Fitting a helical minibinder to a DUF6265 domain

How does a small helical protein grip a surface where aromatic rings and aliphatic side chains lie among acidic and polar groups? Covering nonpolar surface is generally favorable, but a charge that loses its water needs a partner in return. The strands and loops of this target, a DUF6265 domain-containing protein from Pseudomonadota, pose that problem to an 82-residue minibinder. All structures and binding outcomes here are computed, and none has been tested by experiment.

The target sequence is MRSLLFLLALLSAPCAAAQDISDLRWLSGCWRTEAPSDPESGATYTEVWIAPPAPMLLGFGFTVGEGEVQGWEQTRIEVNGRLEFVAMPLGGFPVRFQIVEAAERPENARHADNYVVFENPAHDFPQRISYMRDGNRLTAEISSIDRSDAYTFEYRRIRCPANLRP

The starting binder is MSAEDILIILLKIMFLPEEQQAGAFRRFFDRILKKFIDNPTPENREAVEYLLDTLKEILDRGGTEESKEAWRRMREDYRRAI

Structure prediction before any mutation:
């Protein structure tokens, strides 16, 4: 009687959602668009995520082309009740996106190692930001809330520059 | 949508496969233009103009001919909307 009820309670434990910052440490690293086959051509985009020993991820991204920084943004993931993705393009006003708990994986993320979604239905665009990681590949997607009008950006993991390593 | 948002999205579209870039610029422009057509405030008009000017600068640096042609069509669509 009591042993069976205890066993059933254990079997019905809810699946953990990505609600703890430690569940997102897979995002940390230096990520870059594919280098062009001609090293004298094209710009690159680099996105960096650092996971300090605190409940936060700190991030930034930048485009370099023709020896100049053509654009940049600051980001973070923090706890504000729930996990929030915060974006500040060119250091501007923060736009906040709430984590989607137990996000259903789309077909392109079905076999990915890791996946996370953040949403802000009140924002003009994007309203949805997702990351998926599969080994040394990171995919960022921005879209409307229903994933219509999506833009999907693919990066590979790179060794972080020496001036970013302690 | 701020000018800063627009710049960052335009720069990121340049990292899509080349055959996808013109369509991606077109879809993004159509979103910004539609917002102006539906609600023609000075802010919404400025967003369309900022997108067109900024995209021109980006494409002049190394855009495909397909993207440059898409830009000319976008500019014409904007001219018809005003």
């Amino acid at each position: 009687m009591r042993s069976l009820l205890f066993l059933l309670a254990l079997l019905s434990a809810p699946c953990a959602a990505a609600q703890d910052i430690s569940d997102l440490r897979w995002l940390s690293g230096c990520w870059r668009t594919e280098a062009p086959s001609d090293p004298e051509s094209g710009a690159t985009y680099t996105e960096v995520w650092i996971a300090p020993p605190a409940p936060m991820l700190l991030g930034f991204g930048f485009t370099v082309g023709e020896g100049e920084v053509q654009g940049w943004e600051q980001t973070r993931i923090e706890v504000n009740g729930r996990l929030e993705f915060v974006a500040m393009p060119l250091g501007g006003f923060p736009v906040r996106f709430q984590i989607v708990e137990a996000a259903e994986r789309p077909e392109n993320a079905r076999h990915a190692d890791n996946y996370v979604v953040f949403e802000n239905p009140a924002h003009d665009f994007p309203q949805r930001i997702s990351y998926m990681r599969d080994g040394n590949r990171l995919t960022a997607e921005i879209s409307s809330i229903d994933r219509s009008d999506a833009y999907t950006f693919e990066y590979r993991r790179i060794r972080c520059p020496a001036n970013l390593r302690p | 949508m701020s000018a800063e948002d627009i710049l960052i999205i335009l720069l990121k579209i340049m990292f899509l496969p080349e055959e996808q870039q013109a369509g991606a610029f077109r879809r993004f422009f159509d979103r910004i233009l539609k917002k102006f057509i539906d609600n023609p405030t000075p802010e919404n008009r400025e967003a369309v103009e900022y997108l067109l000017d900024t995209l021109k600068e980006i494409l002049d640096r190394g855009g495909t001919e397909e993207s440059k042609e898409a830009w000319r069509r976008m500019r014409e669509d904007y001219r018809r909307a005003i």

Each candidate is made by editing the running best, which at first is the starting binder.

Ile13Glu replaces a residue in the binder's first helix that rests against the target's Tyr151. Is this version predicted to bind better than the running best? No, it is predicted to bind far worse, and Ile13 stays. The candidate cannot be placed reliably on the target, so its contacts are unknown. Burying a carboxylate against an aromatic ring is probably costly.

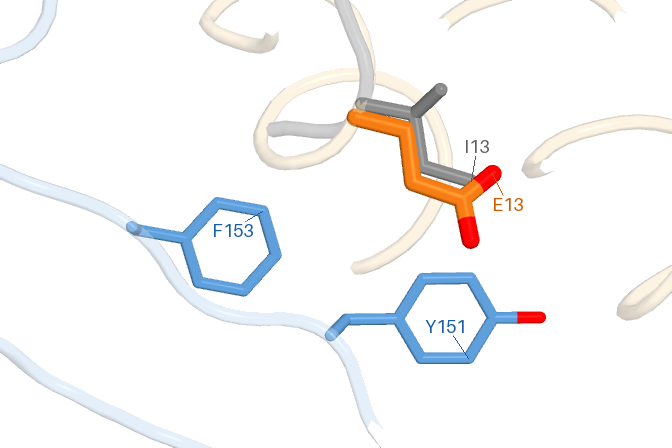
Ile13Glu is overlaid on the earlier pose near target Tyr151 and Phe153, with the old side chain gray, the new one orange and target residues blue. The close-ups each come from a single predicted structure, whose polar contacts are dashed; the text follows the consensus of the predictions, so the two can differ.

Leu16Met alters a binder loop residue that touches the target's Phe153. Should it strengthen or weaken binding? It is predicted to strengthen it, and Met16 joins the running best. Methionine keeps the Phe153 contact, while the binder's Phe28 gains packing against target Tyr151. The flexible, unbranched chain may let the binder settle more snugly on these rings.

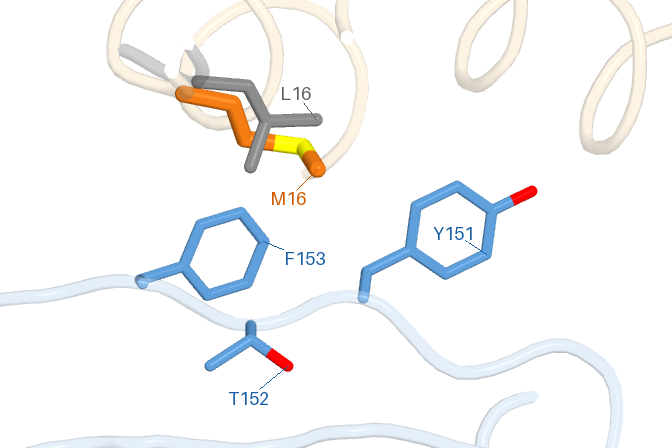
Leu16Met is shown with target Tyr151, Thr152 and Phe153.

Met1Lys+Arg31Asn changes two residues that lie against the target's Phe125. Met1 also touches target Asp124 and forms a backbone hydrogen bond to it, while Arg31 hydrogen-bonds to target Ser144 and forms a salt bridge with Asp149. Is binding preserved, improved or reduced? Predicted binding is greatly reduced, and both edits are dropped. No dependable pose emerges. Asparagine is probably too short to replace arginine and lacks its charge, but either edit could be responsible.

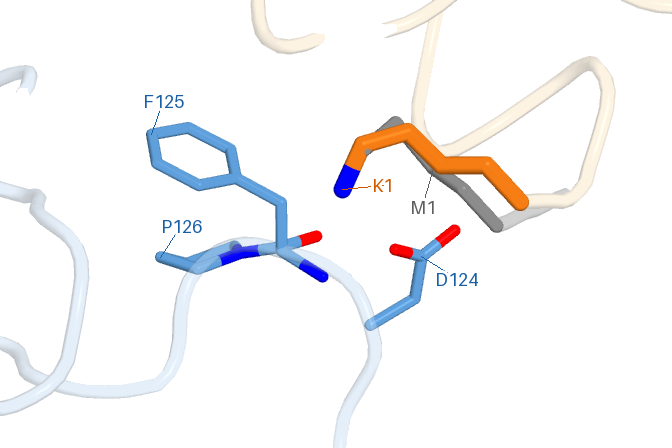
Met1Lys is overlaid on the earlier pose near target Asp124, Phe125 and Pro126.

Ile13Leu+Arg27Ser edits two neighbors of the target's Tyr151. Arg27, in the second helix, also pairs with target Asp149 and hydrogen-bonds to the Ala150 backbone. Is this candidate expected to be the better binder? No, the two are on par in the prediction, so the running best stands. Leu13 reaches target Phe153 as well as Tyr151, and Ser27 trades the arginine's contacts for a hydrogen bond to Tyr151. Gains and losses may cancel.

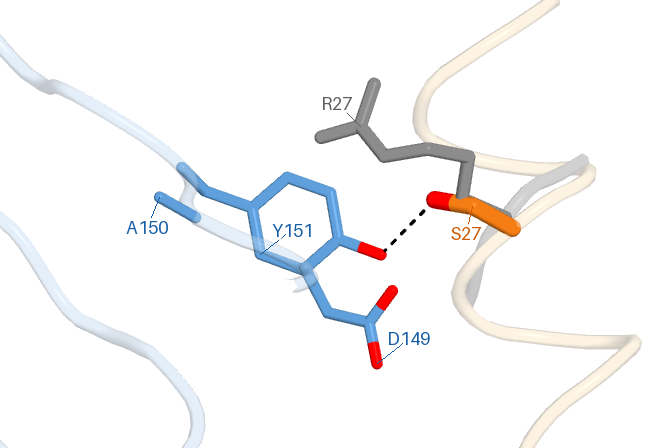
Arg27Ser is shown with target Asp149, Ala150 and Tyr151.

Met1Ile+Arg31Lys replaces the methionine on target Asp124 and Phe125, and the arginine on target Phe125, Ser144 and Asp149. Does modelled binding strengthen or weaken? It weakens, and neither edit is kept. Ile1 retains the methionine's contacts, and Lys31 keeps the salt bridge but loses the hydrogen bond to Ser144. Arginine's broad guanidinium group may fit better here, although the branched isoleucine could share the blame.

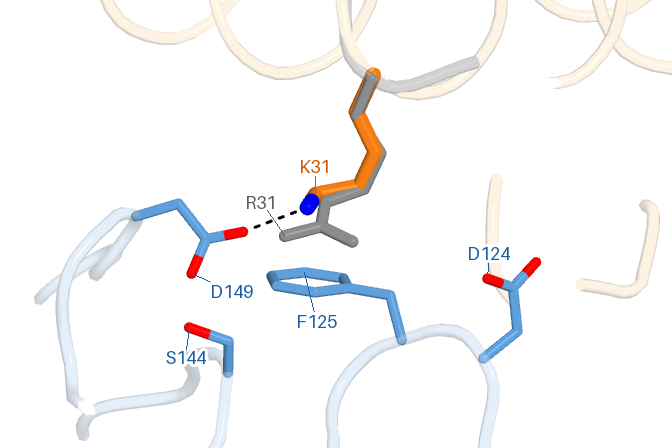
Arg31Lys is shown with target Asp124, Phe125, Ser144 and Asp149.

Ala3Pro+Leu7Tyr changes an alanine with no lasting target contact and a leucine that only grazes target Gln70 and Leu90. Is binding preserved, improved or reduced? Predicted binding is improved, and both edits carry forward. Tyr7 hydrogen-bonds to the Gln70 backbone and leans on Leu90, while the binder's Leu11 and Arg61 gain contacts nearby. Pro3 stays out of the interface, so tyrosine's reach is the more visible explanation, but its effect is not isolated.

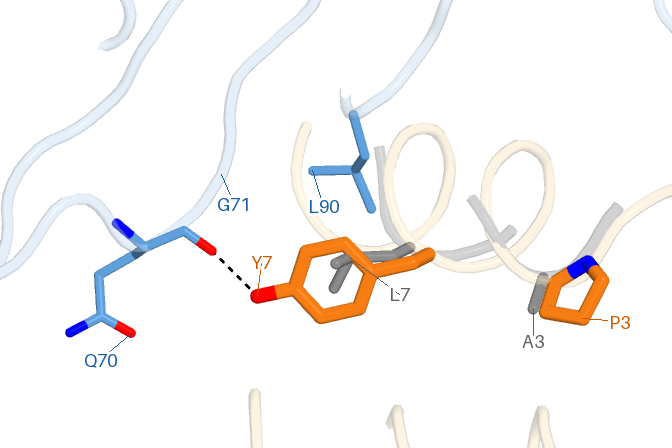
Ala3Pro+Leu7Tyr is shown with target Gln70, Gly71 and Leu90.

Phe15Arg+Ala24Leu removes a ring that covers target Thr33, Ala43, Thr44, Tyr45 and Thr63, and enlarges an alanine beside target Tyr151. Is this version a better binder than the running best? No, it is predicted to be far poorer and is discarded. Arg15 touches only Tyr45, whereas Leu24 stays on Tyr151 and forms a backbone hydrogen bond to it. Lost packing at position 15 seems the likelier cause.

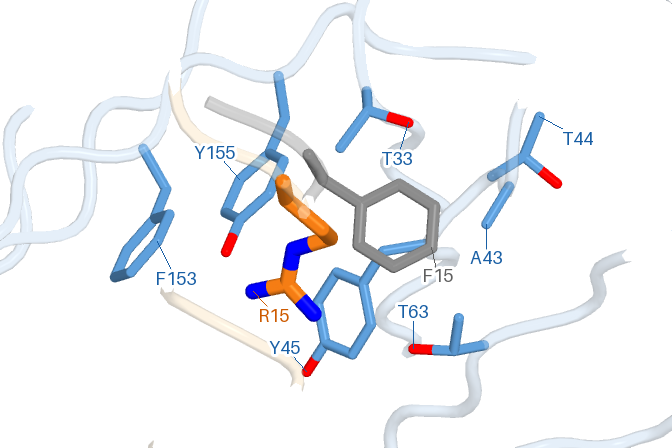
Phe15Arg is shown with target Thr33, Ala43, Thr44, Tyr45, Thr63, Phe153 and Tyr155.

Tyr7Leu+Phe15Arg replaces the same ring along with the tyrosine on target Gln70 and Leu90. Should binding strengthen or weaken? It is predicted to weaken sharply, so the running best is unchanged. Leu7 loses the hydrogen bond and only brushes its neighbors, and Arg15 reaches just Thr33 and Tyr45 on the target. With the binder's Ala24 intact this time, suspicion of the arginine grows.

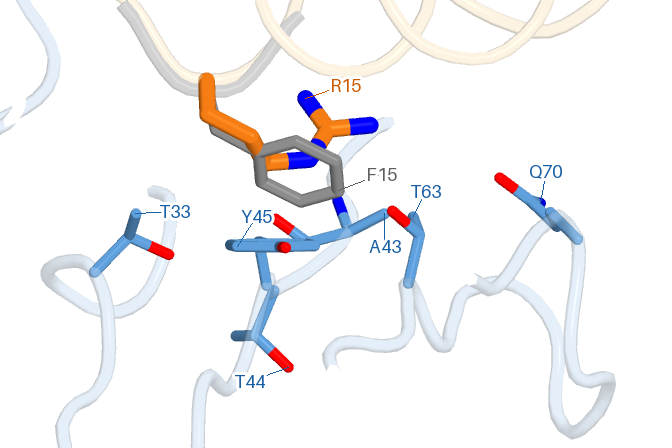
Phe15Arg is shown with target Thr33, Ala43, Thr44, Tyr45, Thr63 and Gln70.

Asp5Leu+Arg27Tyr swaps an aspartate that scarcely meets target Pro89 and His123, and the arginine that engages target Asp149, Ala150 and Tyr151. Is binding preserved, improved or reduced? Computed binding is greatly reduced, and the pair is dropped. Leu5 rests on Pro89, but Tyr27 merely lies against Asp149, without the salt bridge or backbone hydrogen bond. Since the Ser27 candidate lost those too and held level, tyrosine's bulk or the edit at position 5 may contribute.

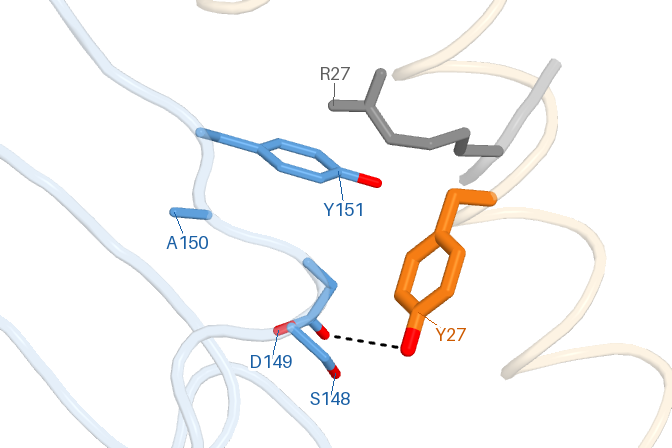
Arg27Tyr is shown with target Ser148, Asp149, Ala150 and Tyr151.

Met16Glu changes only the loop residue on the target's Phe153. Does this make a better binder? No, the prediction is for a far poorer one, and Met16 remains. There is no trustworthy pose from which to read contacts. Glutamate is roughly as large as methionine, so the likely problem is charge beside a ring that accepts nonpolar leucine or methionine.

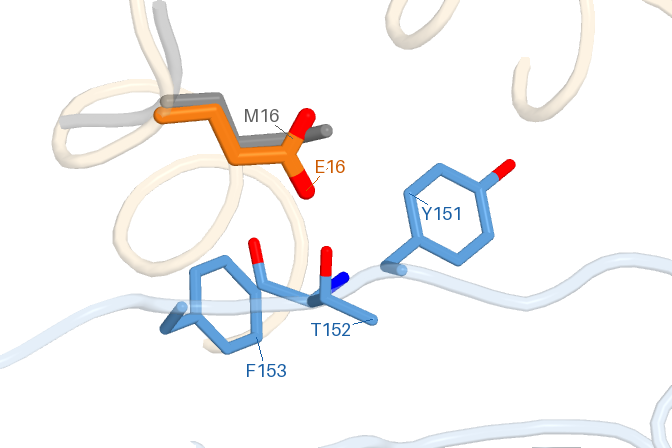
Met16Glu is overlaid on the earlier pose near target Tyr151, Thr152 and Phe153.

Phe15Arg+Lys35Glu replaces the ring on the patch around target Tyr45 and a lysine that forms a salt bridge with target Asp124. Does predicted binding strengthen or weaken? It weakens greatly, and neither edit survives. Arg15 again meets only target Thr33 and Tyr45, while Glu35 brings a negative charge close to Asp124. Poor packing and repulsion may both play a part.

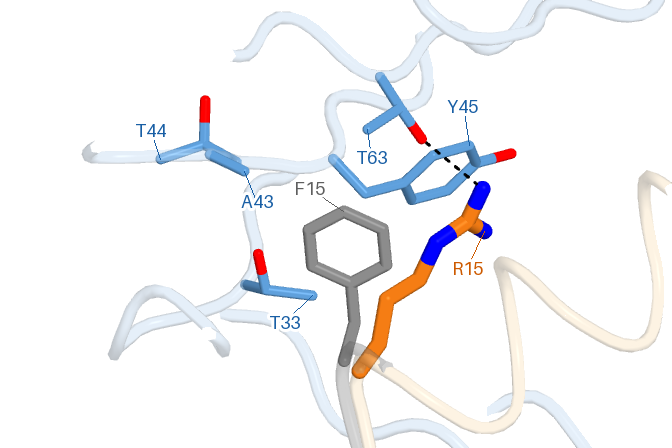
Phe15Arg is shown with target Thr33, Ala43, Thr44, Tyr45 and Thr63.

Asp5Trp+Leu51Ala changes the aspartate at the edge of target Pro89 and His123, and a third-helix leucine with no steady partner on the target. Is binding preserved, improved or reduced? It is predicted to improve, and this candidate becomes the running best. Trp5 nestles among target Ala87, Pro89, Val95, Phe97, His123 and Pro126. The broad indole plausibly covers a largely nonpolar patch that aspartate left open, though Ala51 is not tested separately. The binder's Arg31 loses its hydrogen bond to target Ser144, suggesting that this bond is dispensable.

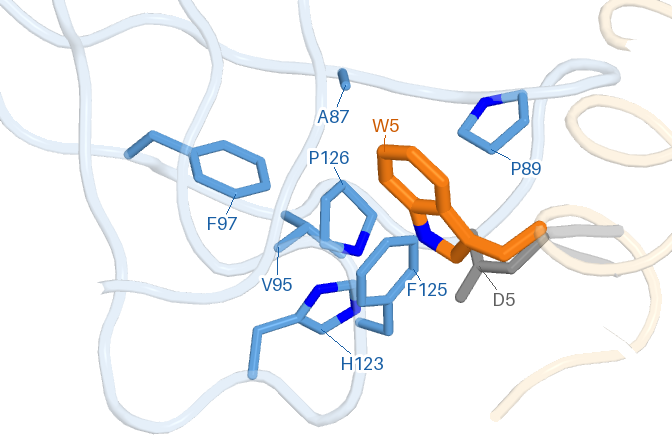
Asp5Trp is shown with target Ala87, Pro89, Val95, Phe97, His123, Phe125 and Pro126.

Lys35Tyr replaces the lysine paired with the target's Asp124. Is this version expected to bind better than the running best? No, they are predicted to be on par, and Lys35 stays. Tyr35 makes no lasting contact with the target. The salt bridge therefore seems to add little, perhaps because water competes for both charges.

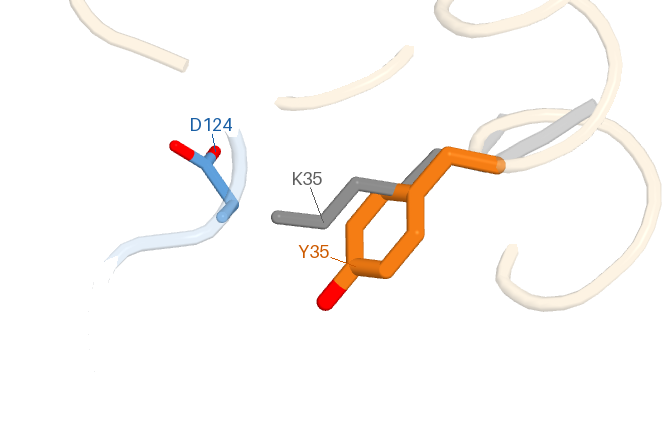
Lys35Tyr is shown with target Asp124.

Tyr7Leu+Phe15Leu exchanges the ring on target Gln70 and Leu90, and the ring on the patch around target Tyr45. Should binding strengthen or weaken? Neither, as predicted binding stays about the same, and the edits are not adopted. Leu7 makes only glancing contact, but Leu15 still covers target Thr33, Thr44 and Tyr45. Compared with the earlier Tyr7Leu+Phe15Arg, this points to arginine as the difficulty, although the binder now has Trp5, which may cushion losses.

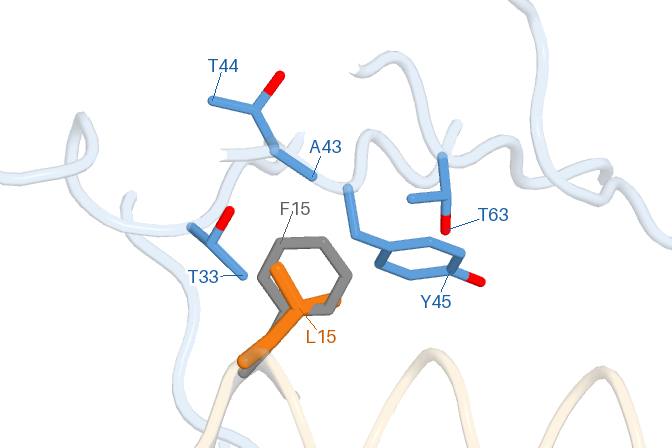
Phe15Leu is shown with target Thr33, Ala43, Thr44, Tyr45 and Thr63.

Glu4Ser+Arg61Tyr alters a glutamate lying on target Pro89 and Leu90, and a third-helix arginine touching target Gln70. Is binding preserved, improved or reduced? Modelled binding is preserved, and the running best stands. Ser4 keeps the same partners, while Tyr61 meets target Glu66 instead. Neither original residue forms a salt bridge to the target, which may be why their charges can go.

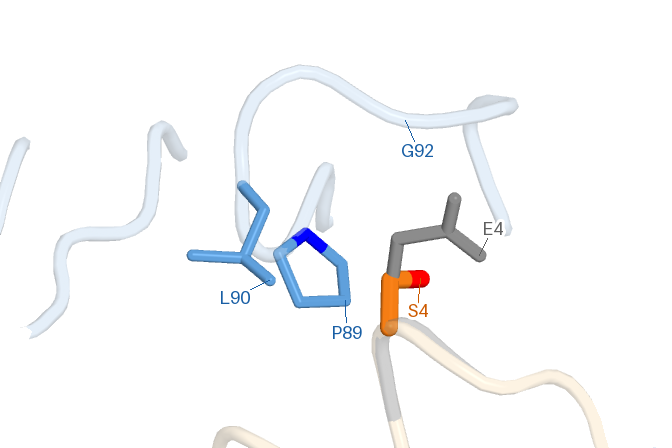
Glu4Ser is shown with target Pro89, Leu90 and Gly92.

Tyr7Lys+Trp71Tyr edits the tyrosine on target Gln70 and Leu90, and a fourth-helix tryptophan outside the interface. Is this candidate the better binder? No, it is predicted to be about equal and is set aside. Lys7 keeps both the hydrogen bond to the Gln70 backbone and the contact with Leu90. A long carbon chain with a polar tip can apparently do much of what tyrosine does here.

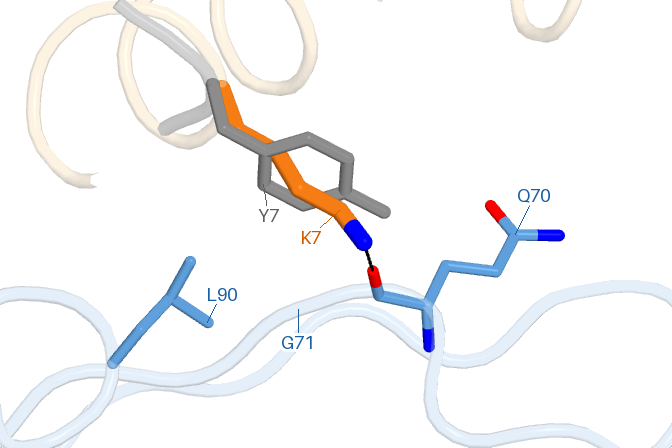
Tyr7Lys is shown with target Gln70, Gly71 and Leu90.

Tyr7Leu+Phe15Gln replaces the tyrosine bonded to target Gln70 and the phenylalanine beside target Tyr45. Is it predicted to strengthen or weaken binding? Neither, as computed binding holds about level, and the running best is retained. Leu7 rests on target Leu90. Gln15 lies against target Thr33, Thr44 and Tyr45, and hydrogen-bonds to Thr33 and the Ala43 backbone. This threonine-rich patch seems to accept a neutral polar group whose hydrogen bonds it can satisfy.

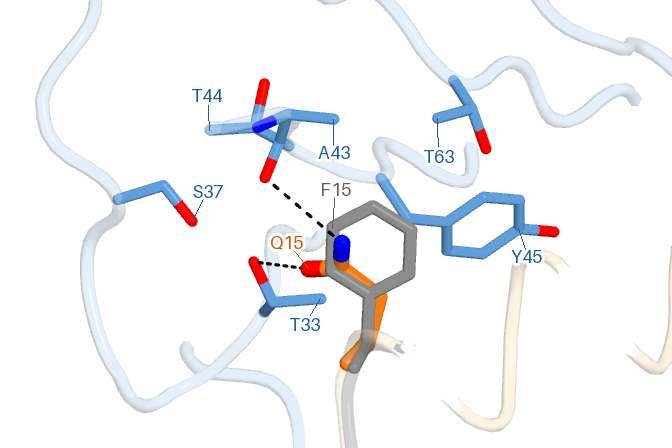
Phe15Gln is shown with target Thr33, Ser37, Ala43, Thr44, Tyr45 and Thr63.

The best design overall carries Ala3Pro+Asp5Trp+Leu7Tyr+Leu16Met+Leu51Ala. It is predicted to bind far better than the starting binder, and its interface is modelled with confidence.

Its sequence is MSPEWIYIILLKIMFMPEEQQAGAFRRFFDRILKKFIDNPTPENREAVEYALDTLKEILDRGGTEESKEAWRRMREDYRRAI

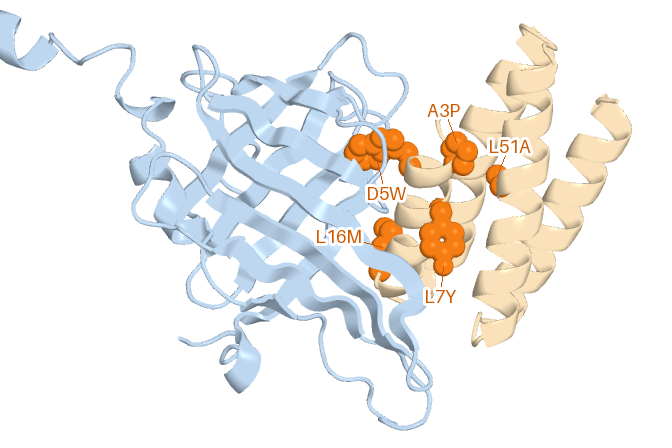
The final complex shows the target in pale blue and the binder in pale orange, with side chains that differ from the start as orange spheres.

The predictions favor a binder that covers the target's aromatic and aliphatic patches with nonpolar side chains. That means tryptophan at binder position 5, among target Pro89, Val95 and Phe97, isoleucine or leucine at 13, against target Tyr151, and methionine at 16, on target Phe153. Of the retained edits, only Leu16Met shows its benefit in isolation. The binder's Ile9, Lys12 and Phe28 also sit in the interface, with Lys12 pairing with target Glu73, but they are never varied.

Near the target's Asp149, the predictions favor keeping arginine at binder positions 27 and 31, although serine at 27 is tolerated alongside Leu13. Position 15 suits an uncharged residue, whether phenylalanine, leucine or glutamine. At position 7, tyrosine or lysine can reach the target's Gln70 backbone, though candidates with leucine hold level once Trp5 is present. Positions 4, 35 and 61 allow some latitude.

The clearest thing to avoid is glutamate at 13 or 16, beside the target's rings. Arginine at 15 is also disfavored, since every candidate carrying it is predicted to bind far worse. On weaker evidence from paired edits, the predictions argue against tyrosine at 27, shorter side chains at 31, and an acid at 35 facing the target's Asp124.